# Mutating a minibinder against the toxin CcdB

The starting design is a largely helical, 94-residue minibinder that lies against the toxin CcdB from Acetobacteraceae. Nothing here has been tested at the bench: the structures and all effects on binding are a model's predictions.

Target sequence: MARLDVYPMPGKRRAGYVVDVQAELLSKLATRMVVPLIPASDAPPPISELNPIIEIQDVPHVFLTQALASIPVSELRKPICSIDTHHDSITRALDVLFVGF

Starting binder: DKKLKKEYLKEILKLAKILLPSREFKRIYKFLKKNNFSAEELLVMLFFLETAFFVKENYGFDDSFKFNEQAILNFFKNVKKNPKYYIKYFKKLK

This is the structural model for those sequences.
């Protein structure tokens, strides 16, 4: 369980994923902060740097920073992949949300 | 201009009421009443809410996937604090 690991949506939800955006220093908490990844065909239009486009298994998804959420650690079992290669764009999206610079 | 601001504010309050519990909605309402906003600032706020609303309606929020309710007011405060930054990014909608 590492930052920028990608998991299936919890429960019996529509197709999509969640991205773990919690800092590693906080890995012992009972919940993790996540951002949903929704297939671009189903998602609202992306807003520039707030909503980067990320391909998961060759399908474009929108990183919906506005829907930042928390998930119990028990729901985060086996990641399907890591998107650490998108570190810079994800960090910028979170900065737009939290810092504004 | 005045009509546009009124429309955006009305939609913001509608979506905020759907997305937030009563206590947090009251904080949003007070913040919006206390401050004066341009139509562009309100549009930025509305776009944020529309995306969160999309996820609520199509995916739902519950104890296993719990929306960060504080993010809305924090974002609104950031837009007011630095409007040129946010307006610039939201004008690049494609």
């Amino acid at each position: 369980m590492a930052r920028l690991d990608v998991y299936p949506m919890p429960g019996k939800r529509r197709a999509g994923y969640v991205v773990d955006v919690q800092a590693e220093l906080l890995s012992k908490l009972a919940t993790r902060m996540v951002v949903p990844l929704i297939p671009a065909s189903d998602a609202p239009p992306p807003i520039s740097e707030l909503n980067p486009i990320i391909e998961i298994q060759d399908v474009p998804h929108v990183f919906l920073t506005q829907a930042l959420a928390s998930i119990p650690v028990s729901e985060l079992r086996k990641p399907i992949c890591s998107i650490d290669t998108h570190h810079d764009s994800i960090t910028r999206a979170l900065d737009v949300l939290f810092v504004g610079f | 201009d005045k009509k546009l601001k009124k429309e955006y504010l009305k939609e913001i309050l509608k979506l905020a009421k759907i997305l937030l519990p009563s206590r947090e909605f009251k904080r949003i309402y007070k913040f919006l009443k206390k401050n004066n906003f341009s139509a562009e600032e309100l549009l930025v706020m509305l776009f944020f809410l529309e995306t969160a609303f999309f996820v609520k309606e199509n995916y739902g929020f519950d104890d296993s996937f719990k929306f960060n309710e504080q993010a809305i007011l924090n974002f609104f405060k950031n837009v007011k604090k630095n409007p040129k930054y946010y307006i610039k990014y939201f004008k690049k909608l494609k």

The binder's third helix sets F48, T51, F54, V55 and Y59 against the target. The loop that follows buries F65 in a mostly nonpolar patch and forms backbone hydrogen bonds with target L68 and S70. Helices 4 and 5 meet the target's C-terminal end, and helix 5 also covers target I47.

Each step is compared with the reference, the best design so far, which at first is the starting design.

## Step 1: F48L+S64T

What happens with a leucine in helix 3 and a threonine in the loop?

Result: F48L+S64T is computed to be strongly unfavorable. Binder F48 rests against target Q66 and L97, whereas leucine reaches only Q66. Threonine lacks the serine's hydrogen bond to target R13. Either loss could contribute.

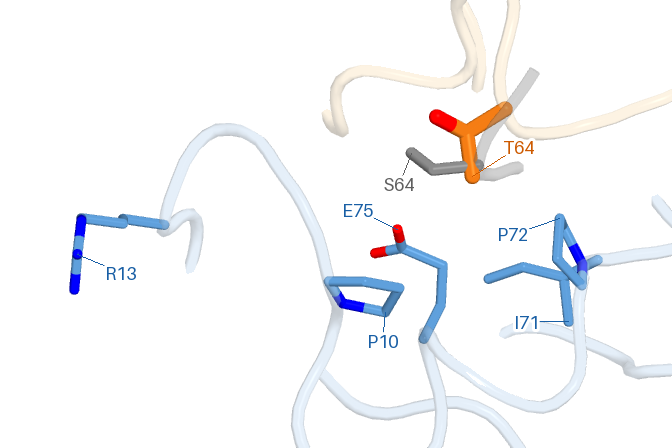
S64T near target R13, P72 and E75, with the old side chain gray, the new one orange and target residues blue. The close-ups each come from a single predicted structure, whose polar contacts are dashed; the text follows the consensus of the predictions, so the two can differ.

## Step 2: F61L+K66Y+F67M

How does the binder's loop respond to three new side chains?

Result: F61L+K66Y+F67M is computed to be highly unfavorable. In the reference, binder K66 pairs its backbone with target S70, and binder F67 leans on target A67. The mutations may disturb this stretch, but the variant cannot be placed reliably, so its contacts are unknown.

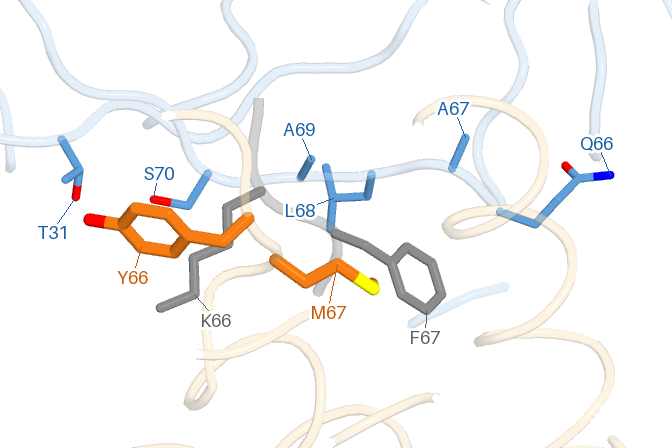
K66Y and F67M beside target A67, L68, A69 and S70.

## Step 3: G60Y+Y86H

What if the loop gains a tyrosine while helix 5 trades one for histidine?

Result: G60Y+Y86H is computed to be unfavorable. Binder Y60 finds target P36, A67 and A69, but histidine keeps only target G100, giving up the packing and hydrogen bond with target V96. That loss, or the loss of glycine's flexibility, may outweigh the new contacts.

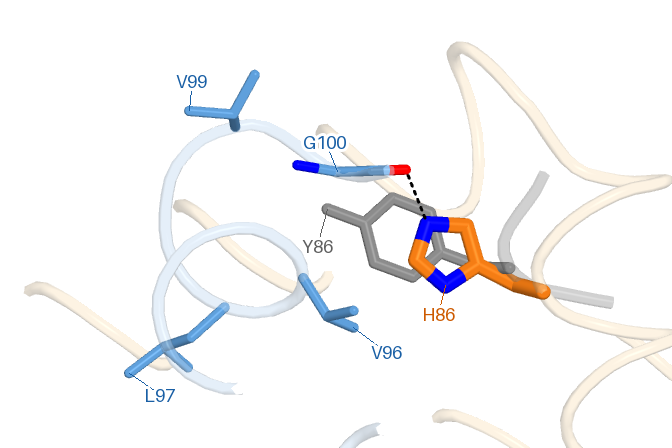
Y86H next to target V96 and G100.

## Step 4: F54L+F75I

What comes of making two phenylalanines aliphatic?

Result: The effect of F54L+F75I is computed to be very unfavorable. Binder F54 originally covers target A43 and P44, while binder F75 only grazes target V96 and L97. No trustworthy pose emerges to show which ring is missed.

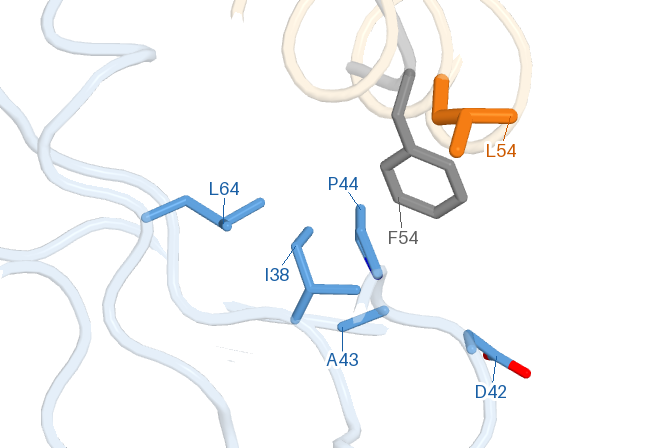
F54L near target A43 and P44.

## Step 5: F48S+G60D

How do a serine in helix 3 and an aspartate in the loop fare?

Result: F48S+G60D is computed to be strongly unfavorable. Serine loses target L97 and scarcely reaches target Q66. Binder D60 gains a salt bridge to target K12, but binder D62 and S64 lose their links to target R13. The new charge pair apparently cannot cover these losses.

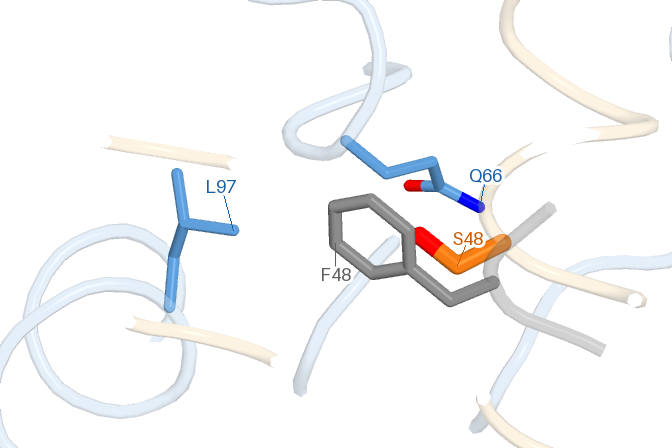
F48S with target Q66 and L97.

## Step 6: F61V+D62F+K94R

What if a loop phenylalanine shifts along by one and the binder ends in arginine?

Result: Together, F61V+D62F+K94R is computed to be highly unfavorable. Phenylalanine cannot make the salt bridge that joins binder D62 to target R13, and the other two positions have little or no target contact to lose. With the new pose uncertain, the cause stays open.

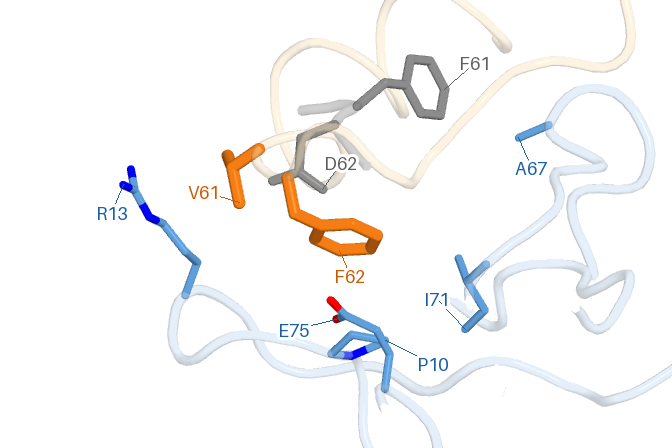
D62F and F61V near target P10, R13 and E75.

## Step 7: F54K+Y86W

What do a lysine in helix 3 and a tryptophan in helix 5 do?

Result: F54K+Y86W is computed to be very unfavorable, and no dependable pose is found. Lysine brings charge to a position facing nonpolar target A43 and P44. Tryptophan lacks the hydroxyl with which binder Y86 probably bonds to the backbone of target V96 and G100. Both are plausible costs.

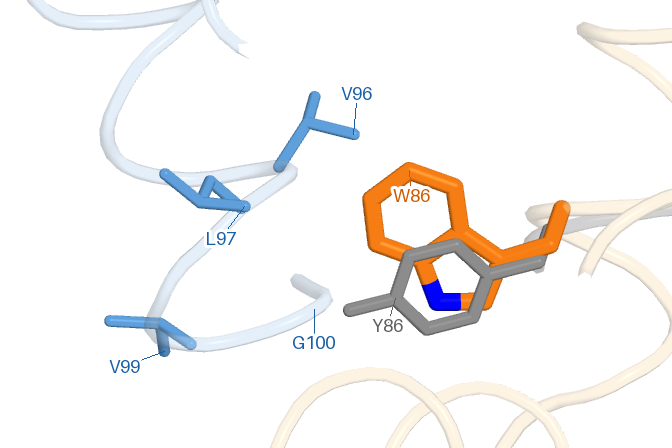
Y86W, laid onto the earlier design's pose, near target V96 and G100.

## Step 8: F67W+Y85F

What follows from exchanging aromatic residues for other aromatics?

Result: F67W+Y85F is computed to be strongly unfavorable. Tryptophan may be too bulky where binder F67 meets target A67, and phenylalanine cannot supply the hydroxyl that likely ties binder Y85 to the backbone of target F101. The variant's placement is too doubtful to check either idea.

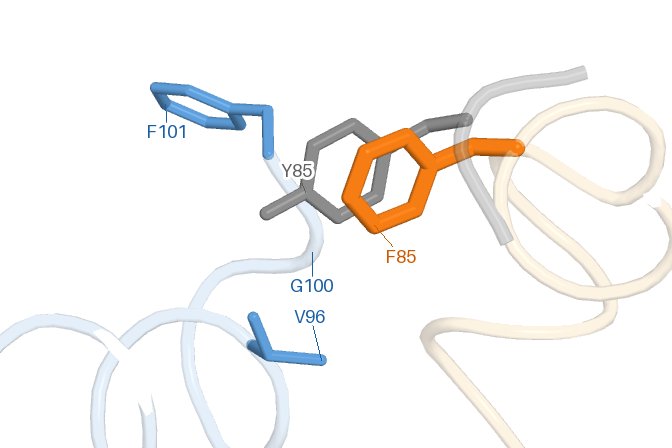
Y85F beside target G100 and F101.

## Step 9: F54L+K92L+L93G

How does a leucine in helix 3 combine with an altered tail?

Result: F54L+K92L+L93G is computed to be unfavorable by a wide margin. Binder L54 keeps target P44 but loses A43, and glycine gives up the contact of binder L93 with target I47. Binder L92 makes no lasting contact. Thinner nonpolar coverage is a likely explanation.

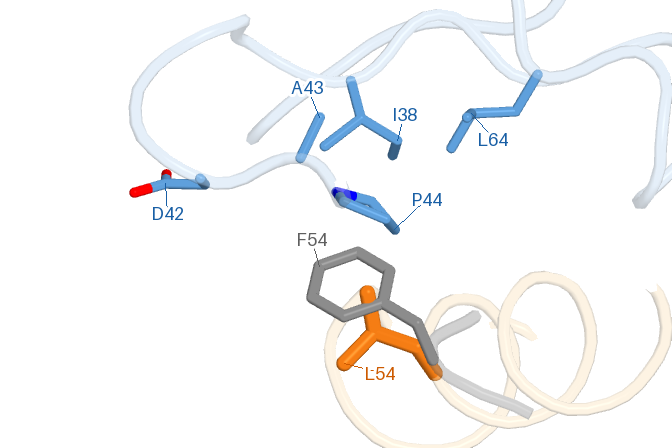
F54L among target I38, A43, P44 and L64.

## Step 10: F47Y+F48R+T51R

What happens when helix 3 takes a tyrosine and two arginines?

Result: F47Y+F48R+T51R is computed to be highly unfavorable. In the reference, binder F48 and T51 sit against target L64, Q66 and L97. Long, charged side chains probably suit this leucine-lined surface poorly, though there is no reliable pose to confirm it.

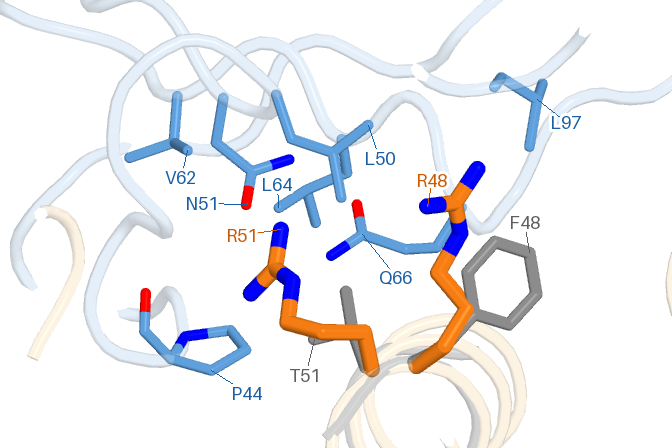
T51R and F48R, laid onto the earlier design's pose, near target L64, Q66 and L97.

## Step 11: S64T+A71G+N74S

How does a loop threonine fare alongside two smaller residues in helix 4?

Result: S64T+A71G+N74S is computed to be favorable and becomes the reference. Binder A71 and N74 have no steady target contact, but the new serine meets target F98 and the glycine brushes target L97 and F98. Smaller residues may let the helix settle closer.

As in step 1, threonine drops the hydrogen bond to target R13, while binder V55 gains target P36 and binder Y59 bonds to target D42. This casts suspicion on F48L in that step, without isolating it.

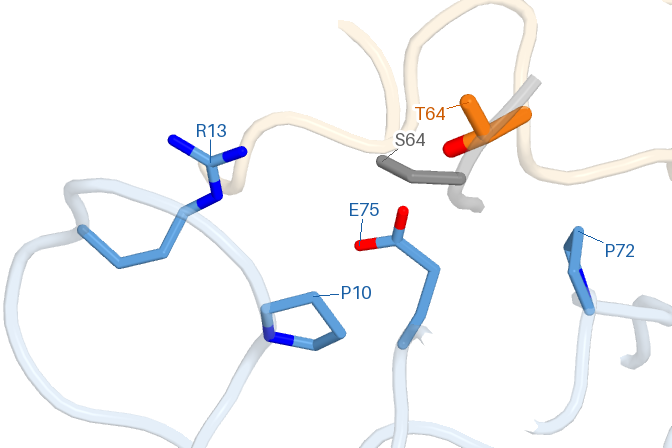
S64T with target P10, R13, P72 and E75.

## Step 12: F54Y+F67Y+F75L

What if two phenylalanines gain hydroxyls and a third becomes leucine?

Result: Against the new reference, F54Y+F67Y+F75L is computed to be strongly unfavorable. Binder Y54 adds a hydrogen bond to the backbone of target D42, binder Y67 still meets target A67, and binder L75 moves onto target Q66 and L97. Binder F48 loses those same partners, a displacement that may cost more than is gained.

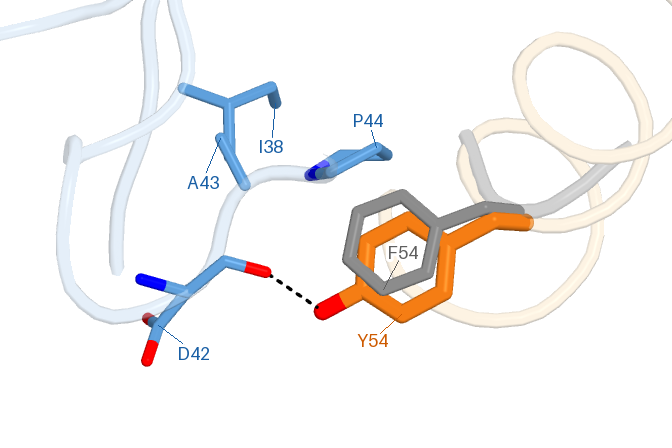
F54Y near target D42, A43 and P44.

## Step 13: Y85R+Y89L

What comes of replacing two helix 5 tyrosines with arginine and leucine?

Result: Y85R+Y89L is computed to be favorable, and both mutations are carried forward. Arginine keeps the tyrosine's contact with target F101 and adds a salt bridge to target E49. Binder position 89 shifts from target S48 to target I47 and E49. Charge pairing and nonpolar packing may both help.

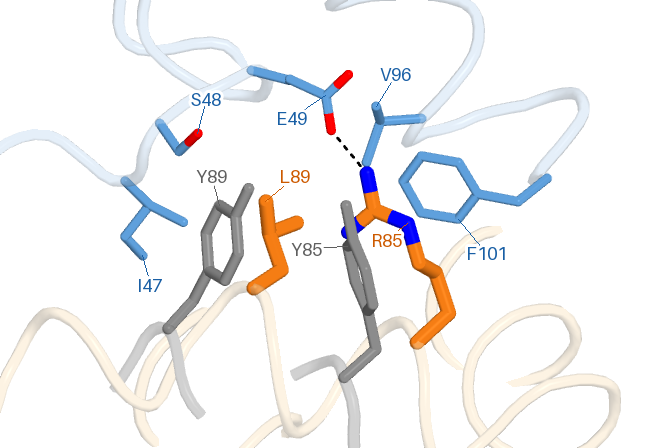
Y89L and Y85R beside target I47, E49 and F101.

## Step 14: Y59M+F61W

How do methionine and tryptophan fare where helix 3 runs into the loop?

Result: The pair Y59M+F61W is computed to be favorable and joins the reference. Methionine retains target M9 and I38 but lacks the tyrosine's hydrogen bond to target D42. Tryptophan keeps the phenylalanine's contacts with target M9 and P36 and extends to target A69, perhaps filling this nonpolar patch more fully.

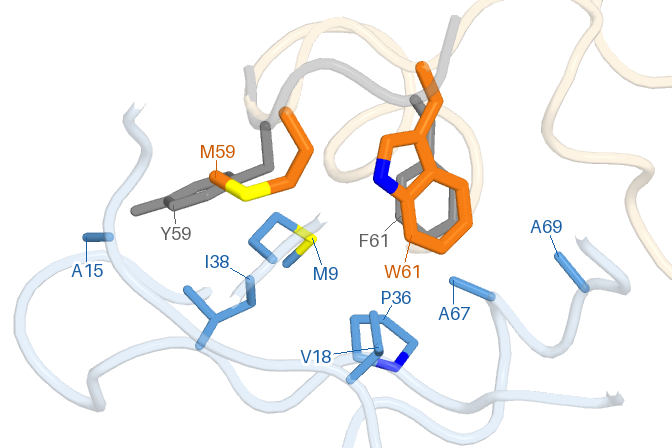
Y59M and F61W among target M9, P36, I38 and A69.

## Step 15: K66H+F75Y

What do a histidine in the loop and a tyrosine in helix 4 bring?

Result: K66H+F75Y is computed to be very unfavorable. In the reference, binder K66 and F75 make backbone hydrogen bonds to target S70 and L97, respectively, and the ring also lies against that leucine. A hydroxyl may fit badly there, but without a credible pose the contacts cannot explain the result.

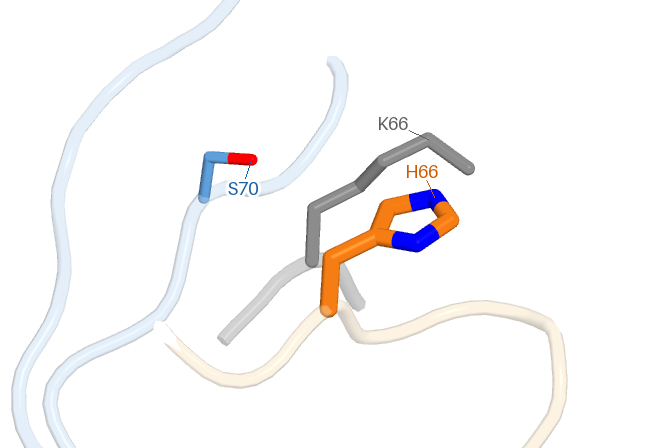
K66H next to target S70.

## Step 16: M59Y+D62P

What if tyrosine returns to binder position 59, with a proline in the loop?

Result: M59Y+D62P is computed to be unfavorable. Tyrosine keeps the methionine's partners and adds target A15. Binder D62 by now has no stable contact, and proline only skims target P10 and E75. Binder V55, W61 and T64 each lose a partner, possibly because proline reshapes the loop.

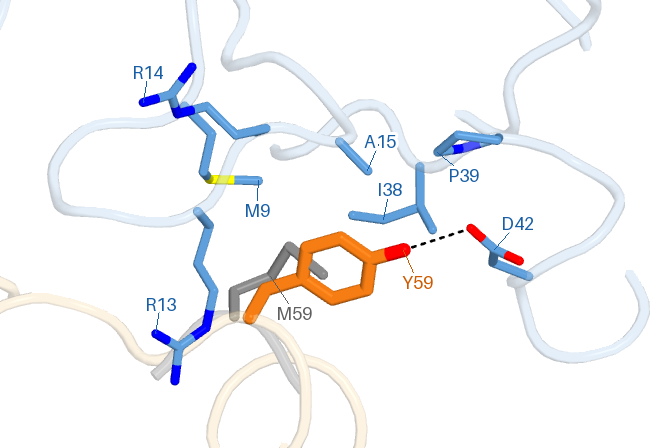
M59Y near target M9, A15 and I38.

## Step 17: M59Y+F90Y

How does the same tyrosine fare when paired with another in helix 5?

Result: M59Y+F90Y is computed to be roughly neutral, so the reference stands. Binder Y59 regains target A15 and the hydrogen bond to target D42. Binder Y90 keeps target I47 and adds target L50, while binder L93 loses target I47. Unless the mutations offset each other, position 59 accepts either residue, which hints that F61W drives step 14 and D62P step 16.

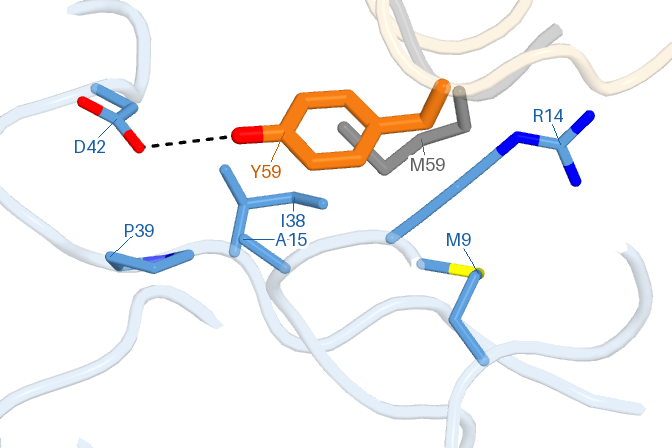
M59Y with target M9, A15, I38 and D42.

## The final design

The best design is the one from step 14. It carries Y59M+F61W+S64T+A71G+N74S+Y85R+Y89L and is computed to be far more favorable than the start, with a confidently predicted interface.

Final binder: DKKLKKEYLKEILKLAKILLPSREFKRIYKFLKKNNFSAEELLVMLFFLETAFFVKENMGWDDTFKFNEQGILSFFKNVKKNPKRYIKLFKKLK

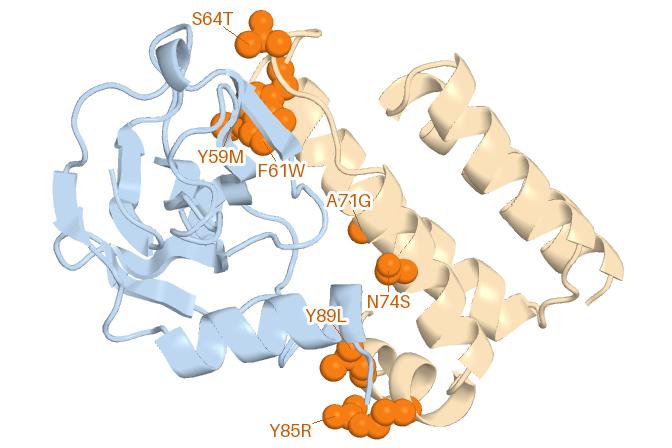
The final complex, with the target pale blue, the binder pale orange and side chains that differ from the start as orange spheres.

## What does CcdB want from a binder?

The predictions favor broad nonpolar coverage, though every step combines mutations, so single-position preferences are inferences. In binder helix 3, they favor phenylalanine at 48 against target Q66 and L97, phenylalanine at 54 over target A43 and P44, and compact T51 and V55 alongside. The patch around target M9, P36 and I38 suits methionine or tyrosine at binder position 59 and tryptophan at 61. The binder's loop keeps F65 against target P10 and I71, and its backbone pairs with target L68 and S70.

Small residues at binder positions 71 and 74 are favored near target F98. In helix 5 and the tail, the predictions favor arginine at 85 opposite target E49, tyrosine at 86 bonding to the backbone of target V96, and nonpolar residues at 89, 90 and 93 around target I47.

They argue against shrinking or charging binder F48 and F54, replacing binder F67, F75 or Y86, and putting proline at binder position 62. A new hydrogen bond or salt bridge is no guarantee of better predicted binding when existing packing is lost along with it.